The target is 5-carboxymethyl-2-hydroxymuconate delta-isomerase from Pseudomonadota.

Target sequence: MPHFITECTDNIRQQAQLPALFAQVSLLLAGSGLFPLGGIRSRAHWIDTWQMADGRHEYAFVHMTLKIGHGRTPDQLQPVMNDLFALIKTHFAPLMAERYLALSLAVEELPEVLNFKQNNVHALFRKD

Starting nanobody, numbered sequentially along the chain: ELQLVESGGGLVQAGGSLTVSCAASGRVSGLIATAWSRQAPGKERELVAGISREGNIFYADTVKGRFTISRDNAKNTLYLQMNSLKPEDTAMYYCAALALPASGPSGVVLYWGQGTQVTVSG

This is the structural model for those sequences.
Amino acid sequence: MPHFITECTDNIRQQAQLPALFAQVSLLLAGSGLFPLGGIRSRAHWIDTWQMADGRHEYAFVHMTLKIGHGRTPDQLQPVMNDLFALIKTHFAPLMAERYLALSLAVEELPEVLNFKQNNVHALFRKD
Amino acid sequence: ELQLVESGGGLVQAGGSLTVSCAASGRVSGLIATAWSRQAPGKERELVAGISREGNIFYADTVKGRFTISRDNAKNTLYLQMNSLKPEDTAMYYCAALALPASGPSGVVLYWGQGTQVTVSG
Repeated sequence: MPHFITECTDNIRQQAQLPALFAQVSLLLAGSGLFPLGGIRSRAHWIDTWQMADGRHEYAFVHMTLKIGHGRTPDQLQPVMNDLFALIKTHFAPLMAERYLALSLAVEELPEVLNFKQNNVHALFRKD
Repeated sequence: ELQLVESGGGLVQAGGSLTVSCAASGRVSGLIATAWSRQAPGKERELVAGISREGNIFYADTVKGRFTISRDNAKNTLYLQMNSLKPEDTAMYYCAALALPASGPSGVVLYWGQGTQVTVSG
């Protein structure tokens, strides 16, 4: 059940267009065959207090973490993760051209044990 | 540049069926996946169904069992067969493609069509 988490300096809140990024991430991950669409969770955490480098410019950053479940091999993941960072770079290219922006992506595997899940979201939206 | 044109939308009664189509033209250097998304008035666009270049198919839980996505590679056409339609399925339906452009900088681009309206009454 992948979580795509974005930590963004809030000085780019309007320009980051994160809903459009999340749509691409969902399509890529679901289309890989490695992740079910219903398990993909994307979100933004806006940062109102930060320091970058010398602090002399209007710096911004987006740090992204993809947390995935256990059991996939590096060979399965690497092509999908390469494509993931490629779509991230393309999404932010216009903003990168206009301002100082740092992008980073880390992929983190959740443990097989001590990893608890329960989900009734689809049952909530069923109509009988 | 890849272009996507949807067709087949219309008005249908609840419980009815409708098929929407998406014709693709133009060139890309690599196709990753194609999909249908939808947007109801006042709502965010949501991914409905998709199929990858390798043939992996996925559906949103809200349409699983009622909708069928398919692709005709000879015609470069993506289909969404929608059965057992509900008023909640009323939306603008958009074709999407995630691909590497044929020219220009490296990178993955999401292409959209203009959409076709599906309205479910009753």

All structures and binding outcomes here are computed predictions, and none is an experimental measurement.

## Round 1: G107T

Gly107, in the binder's CDR3, only grazes the target's Ala86 and Thr90. Is predicted binding lower or higher after G107T?

Much lower. The variant cannot be placed reliably on the target, perhaps because the loop has trouble accepting a side chain that branches next to the backbone. The starting design remains the parent sequence.

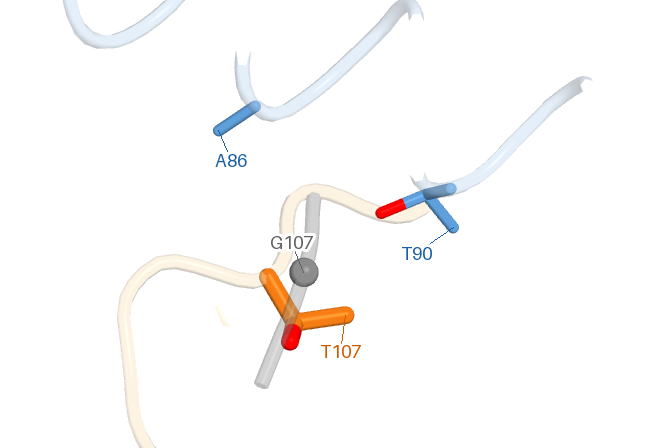
G107T beside the target's Ala86 and Thr90, with the old residue in gray, the new one in orange and target residues in blue. Throughout, dashed lines are the polar contacts of just the one model drawn; a bond that most other predictions lack is treated as absent in the text.

## Round 2: L110V

The binder's Leu110, also in CDR3, rests against the target's Gln24. Is L110V predicted to reinforce the interaction?

No, it likely undermines it, and leucine stays. No dependable bound structure emerges, but valine is one carbon shorter and may fall short of Gln24.

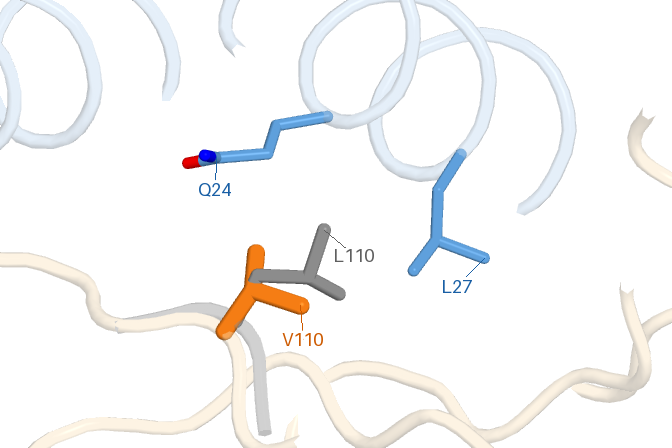
L110V with the target's Gln24 and Leu27.

## Round 3: L100Y

Leu100 in CDR3 has no lasting contact with the target. In what direction, if any, would L100Y move predicted binding?

Upward. Tyr100 hydrogen-bonds to the target's Asp83 and lies against both Asp83 and Ala86, while the binder's Leu98 gains contact with the target's Leu87. The benefit plausibly comes from a ring that offers aspartate a hydrogen-bond donor, which leucine's side chain lacks. L100Y joins the parent sequence.

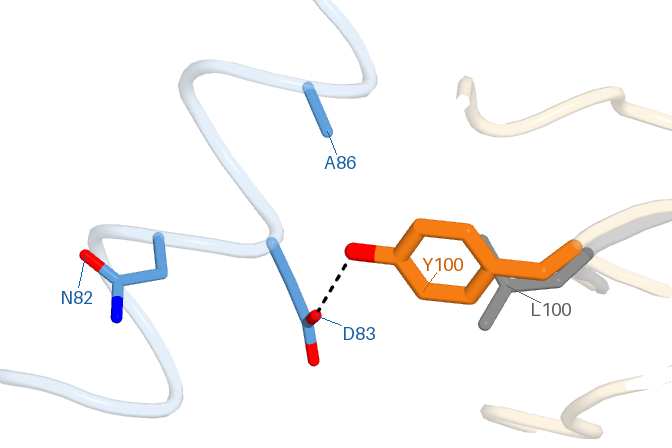
L100Y with the target's Asn82, Asp83 and Ala86.

## Round 4: S52Y

Ser52, in the binder's CDR2, sits against the target's Gly31. Is S52Y expected to increase affinity?

No; a large decrease is expected, and serine is kept. The variant's position on the target is uncertain. Glycine lets a partner come very close to the target helix, so a space that suits serine probably cannot hold an aromatic ring.

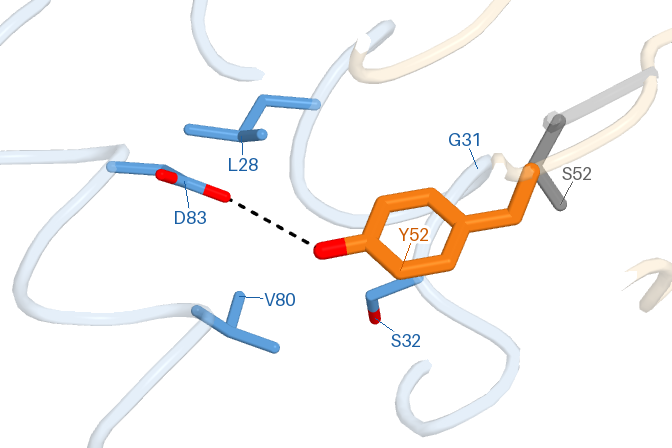
S52Y with the target's Leu28, Gly31, Ser32, Val80 and Asp83.

## Round 5: N56R

Asn56 in CDR2 touches Gly33, in a loop of the target. Does N56R leave modelled binding lower or higher?

Lower, so the swap is dropped. Arg56 still touches Gly33, and the contacts alone do not explain the loss. A long, positively charged side chain may be a poor match for this loop.

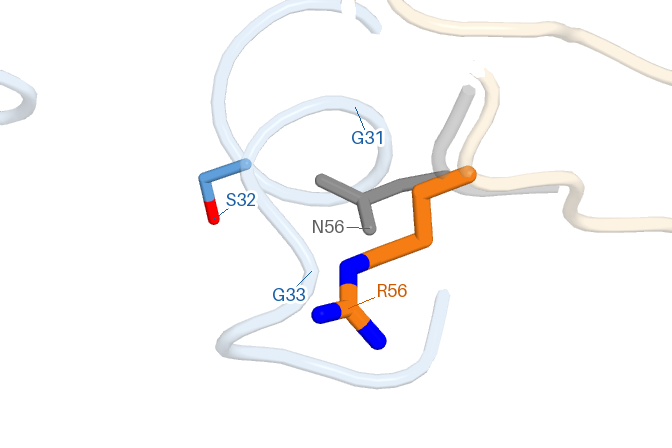
N56R with the target's Gly31, Ser32 and Gly33.

## Round 6: L110I

The binder's Leu110 meets the target's Gln24. Is L110I likely to reinforce the modelled interaction?

Yes, it is likely reinforced, and L110I enters the parent sequence. Ile110 has the same partner, so no new contact accounts for the gain. Isoleucine branches like valine but keeps leucine's volume, a combination that may fit more snugly against Gln24.

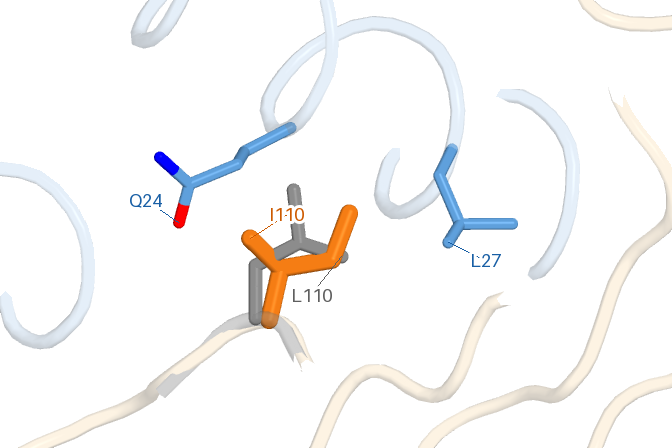
L110I with the target's Gln24 and Leu27.

## Round 7: L98V

Leu98 in CDR3 nestles among the target's Gln24, Leu27, Leu28 and Leu87. Which way, if at all, would L98V move computed binding?

Sharply downward, with no trustworthy model of the complex. Leucine reaches residues from two helical stretches of the target, and valine is probably too short to bridge them. Leu98 stays.

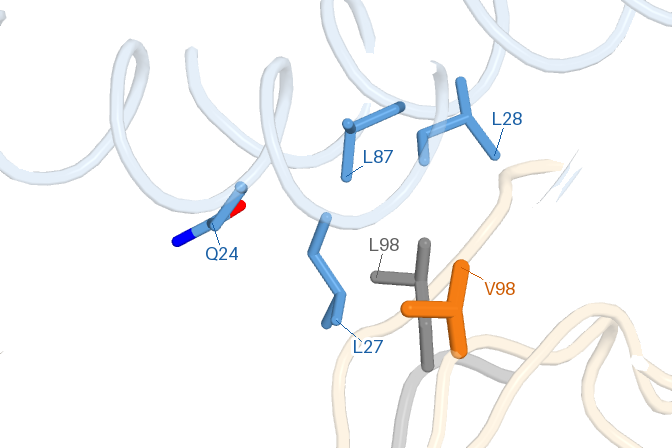
L98V with the target's Gln24, Leu27, Leu28 and Leu87.

## Round 8: Y100W

The binder's Tyr100 hydrogen-bonds to the target's Asp83 and leans on Asp83 and Ala86. Is Y100W expected to raise affinity?

No; a steep fall is expected, and tyrosine is retained. The variant finds no convincing binding position. Tryptophan can also donate a hydrogen bond, so the trouble may be its bulk or the placement of its donor.

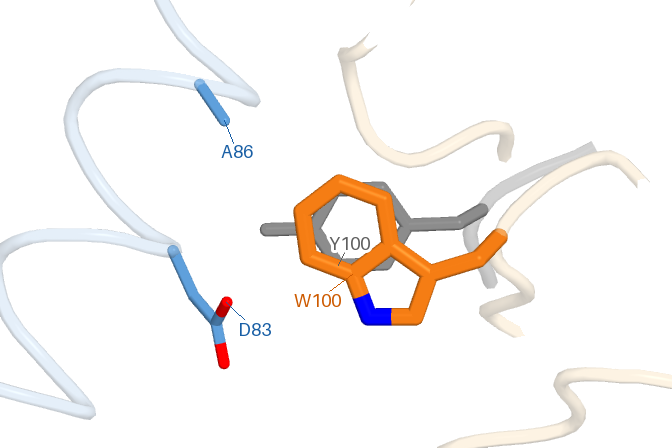
Y100W laid onto the parent sequence's pose, with the target's Asp83 and Ala86.

## Round 9: I110H

Ile110 in CDR3 lies against the target's Gln24. Is predicted binding lower or higher after I110H?

Far lower. His110 still meets Gln24, but the binder's framework residue Thr62 loses contact with the target's Phe125. A flat, polar ring may substitute poorly for an aliphatic side chain and shift how the nanobody sits. The parent sequence keeps Ile110.

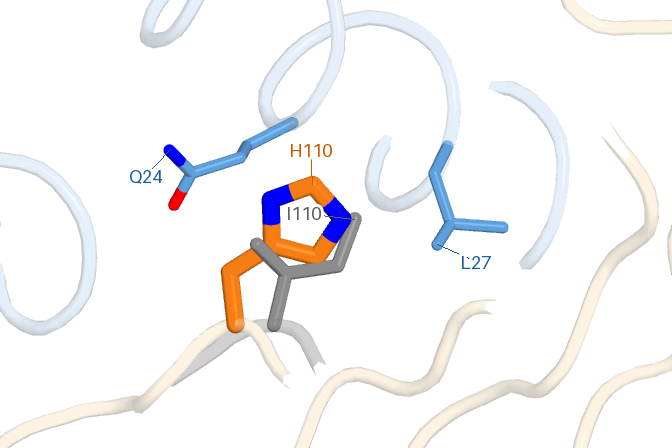
I110H with the target's Gln24 and Leu27.

## Round 10: L98S

The binder's Leu98 contacts the target's Gln24, Leu27, Leu28 and Leu87. Is L98S predicted to strengthen the interaction?

No, it likely weakens it severely, and the swap is discarded. The complex cannot be modelled with confidence. Small, polar serine would leave the target's leucines poorly covered, and together with the valine result this suggests a need for both hydrophobicity and reach.

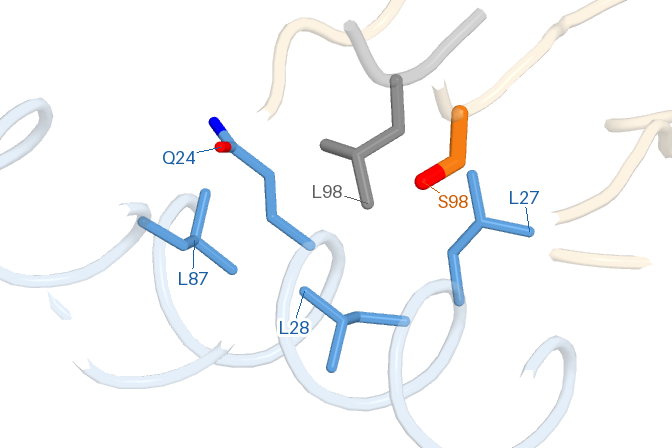
L98S with the target's Gln24, Leu27, Leu28 and Leu87.

## Round 11: F58V

Phe58 in CDR2 covers the target's Leu27, Ala30, Gly31 and Leu37. In what direction, if any, would F58V move modelled binding?

Steeply downward, and no reliable bound arrangement is found. Valine is hydrophobic too, but presumably cannot span the broad nonpolar patch beneath the phenyl ring. Phe58 remains.

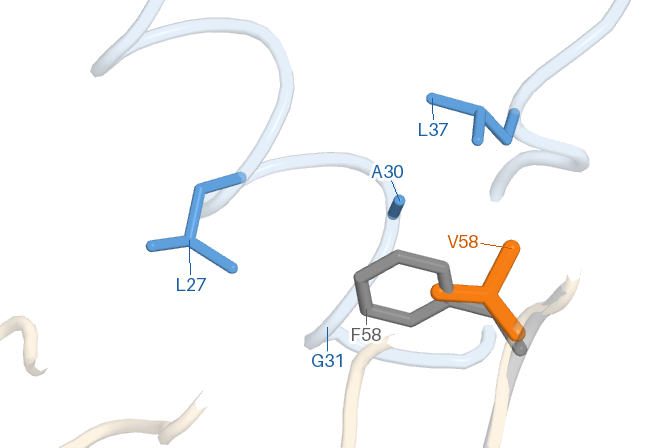
F58V laid onto the parent sequence's pose, with the target's Leu27, Ala30, Gly31 and Leu37.

## Round 12: G107L

The binder's Gly107 lightly brushes the target's Ala86 and Thr90. Is G107L expected to increase affinity?

No; a decrease is expected, so glycine stays. Leu107 does settle against Thr90, but that contact apparently fails to repay the cost of a side chain. Since threonine also fares badly, the loop may depend on glycine's small size or backbone freedom.

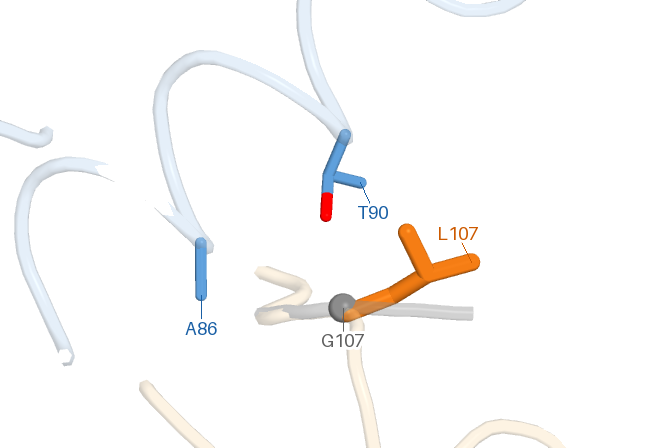
G107L with the target's Ala86 and Thr90.

## Round 13: S106D

Ser106 in CDR3 makes only glancing contact with the target's Thr90. Is computed binding lower or higher after S106D?

Neither; it is essentially the same. Asp106 has no steady partner, and the binder's Ala33 loses touch with the target's Leu27 at no apparent cost. Position 106 probably lies too far toward the rim for the charge to matter. The parent sequence is unchanged.

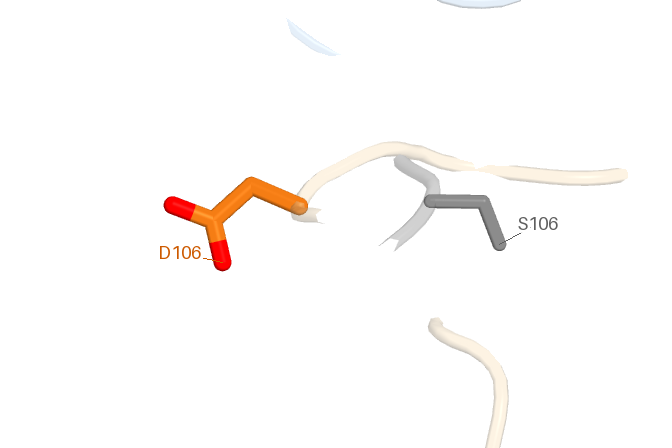
S106D, with no target residue near enough to be drawn.

## Round 14: A33V

Ala33, in the binder's CDR1, touches the target's Leu27. Is A33V predicted to reinforce the interaction?

Yes, it is likely reinforced. Val33 meets the same leucine, and its extra methyl groups probably fill the space beside it more completely. A33V is carried into the parent sequence.

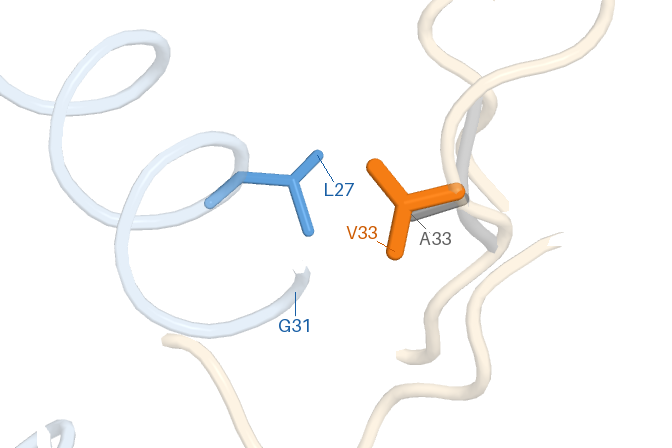
A33V with the target's Leu27 and Gly31.

## Round 15: R53S

Arg53 in CDR2 has no consistent partner on the target. Which way, if at all, would R53S move predicted binding?

It stays about where it is. Ser53 also makes no lasting contact, although the binder's Ile32 picks up one with the target's Leu28. The side chain at position 53 seems to contribute little, and the swap is not adopted.

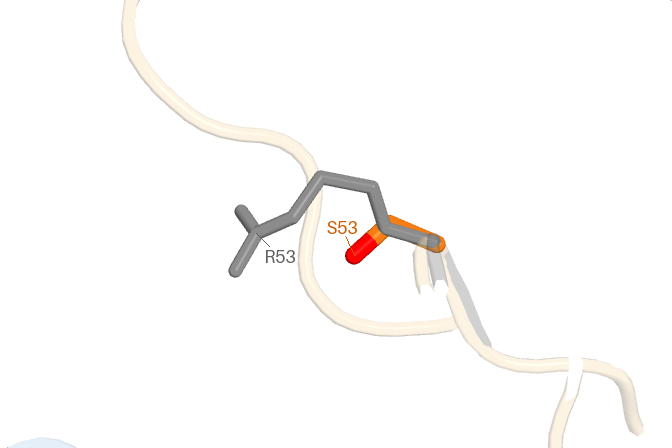
R53S, with no target residue close enough to show.

## Round 16: N56H

The binder's Asn56 hydrogen-bonds to the backbone of the target's Ser32 and touches the neighbouring Gly33. Is N56H expected to raise affinity?

No; essentially no change is expected, and asparagine stays. His56 keeps the Gly33 contact without the hydrogen bond, suggesting that this bond is dispensable. Set beside the arginine result, this points to a preference for a compact, largely neutral side chain.

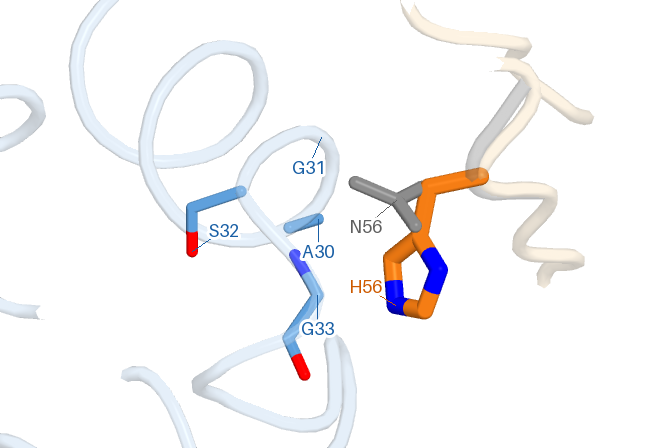
N56H with the target's Ala30, Gly31, Ser32 and Gly33.

## Round 17: Y100H

Tyr100 in CDR3 rests on the target's Asp83 and Ala86 and hydrogen-bonds to the aspartate. Is modelled binding lower or higher after Y100H?

Neither; it is about the same. His100 keeps the hydrogen bond but loses the packing. The binder's Leu98 and Val108 gain contacts with the target's Leu87 and Asp83, respectively, while the binder's Ile32 parts from Asp83. A donor on a ring smaller than tryptophan's may be what matters. The parent sequence keeps Tyr100.

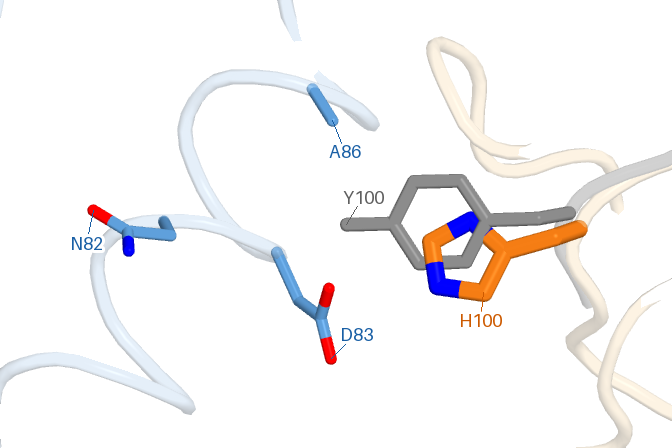
Y100H with the target's Asn82, Asp83 and Ala86.

## Round 18: V108T

Val108 in CDR3 presses against the target's Ala86 and Leu87, and its backbone hydrogen-bonds to the target's Thr90 and to the backbone of Ala86. Is V108T likely to reinforce the predicted interaction?

No, it is likely undermined badly, and valine is kept. Thr108 only skims the target's Gln24, Leu87 and Thr90. The binder's Ala35 and Phe58 lose contact with the target's Leu27, as does the binder's Ile32 with Asp83.

New contacts do not compensate: the binder's Leu98 and Ile110 meet the target's Gln24 and Leu27, respectively, and the backbone of the binder's Gly107 bonds to Thr90. Threonine has nearly valine's shape, so the probable cause is a hydroxyl in a nonpolar site, which unsettles the wider interface.

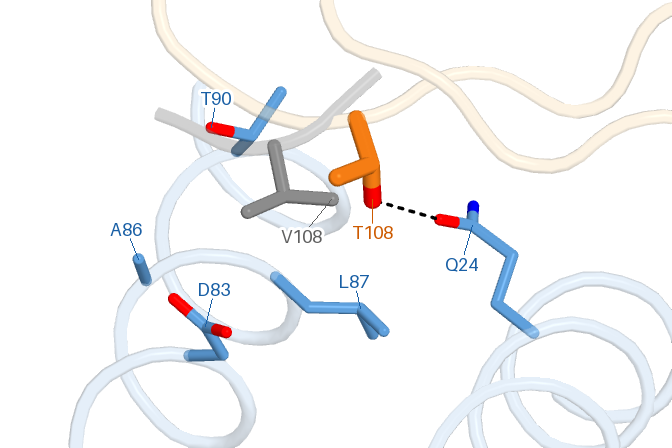
V108T with the target's Gln24, Asp83, Ala86, Leu87 and Thr90.

## What the target wants

The best design of the series combines A33V, L100Y and L110I. It is predicted to bind far better than the start, and its interface is modelled with confidence.

Its sequence is: ELQLVESGGGLVQAGGSLTVSCAASGRVSGLIVTAWSRQAPGKERELVAGISREGNIFYADTVKGRFTISRDNAKNTLYLQMNSLKPEDTAMYYCAALAYPASGPSGVVIYWGQGTQVTVSG

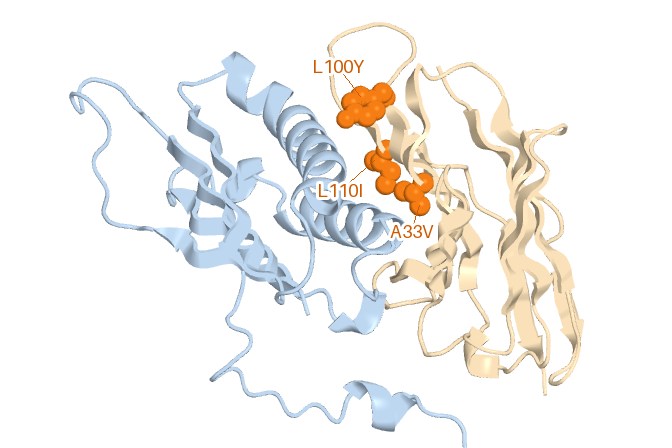
The whole final complex, with the target in pale blue, the binder in pale orange and the side chains that differ from the start as orange spheres.

The predictions favor a hydrophobic core over the target's Leu27, Leu28, Leu37 and Leu87. On the binder, that means a broad ring at 58, leucine's reach at 98, valine over alanine at 33, and a nonpolar valine at 108, whose backbone also bonds to the target. Around this core they favor isoleucine at 110, facing the target's Gln24, and tyrosine or histidine at 100, donating a hydrogen bond to the target's Asp83.

Binder positions 52 and 107 do best, among the residues tried, as serine and glycine. Position 56 accepts asparagine or histidine, and the swaps at 53 and 106 make little predicted difference. The predictions argue against shrinking 58, 98 or 110, placing polar groups at 98, 108 or 110, adding bulk at 52 or 107, and using arginine at 56 or tryptophan at 100.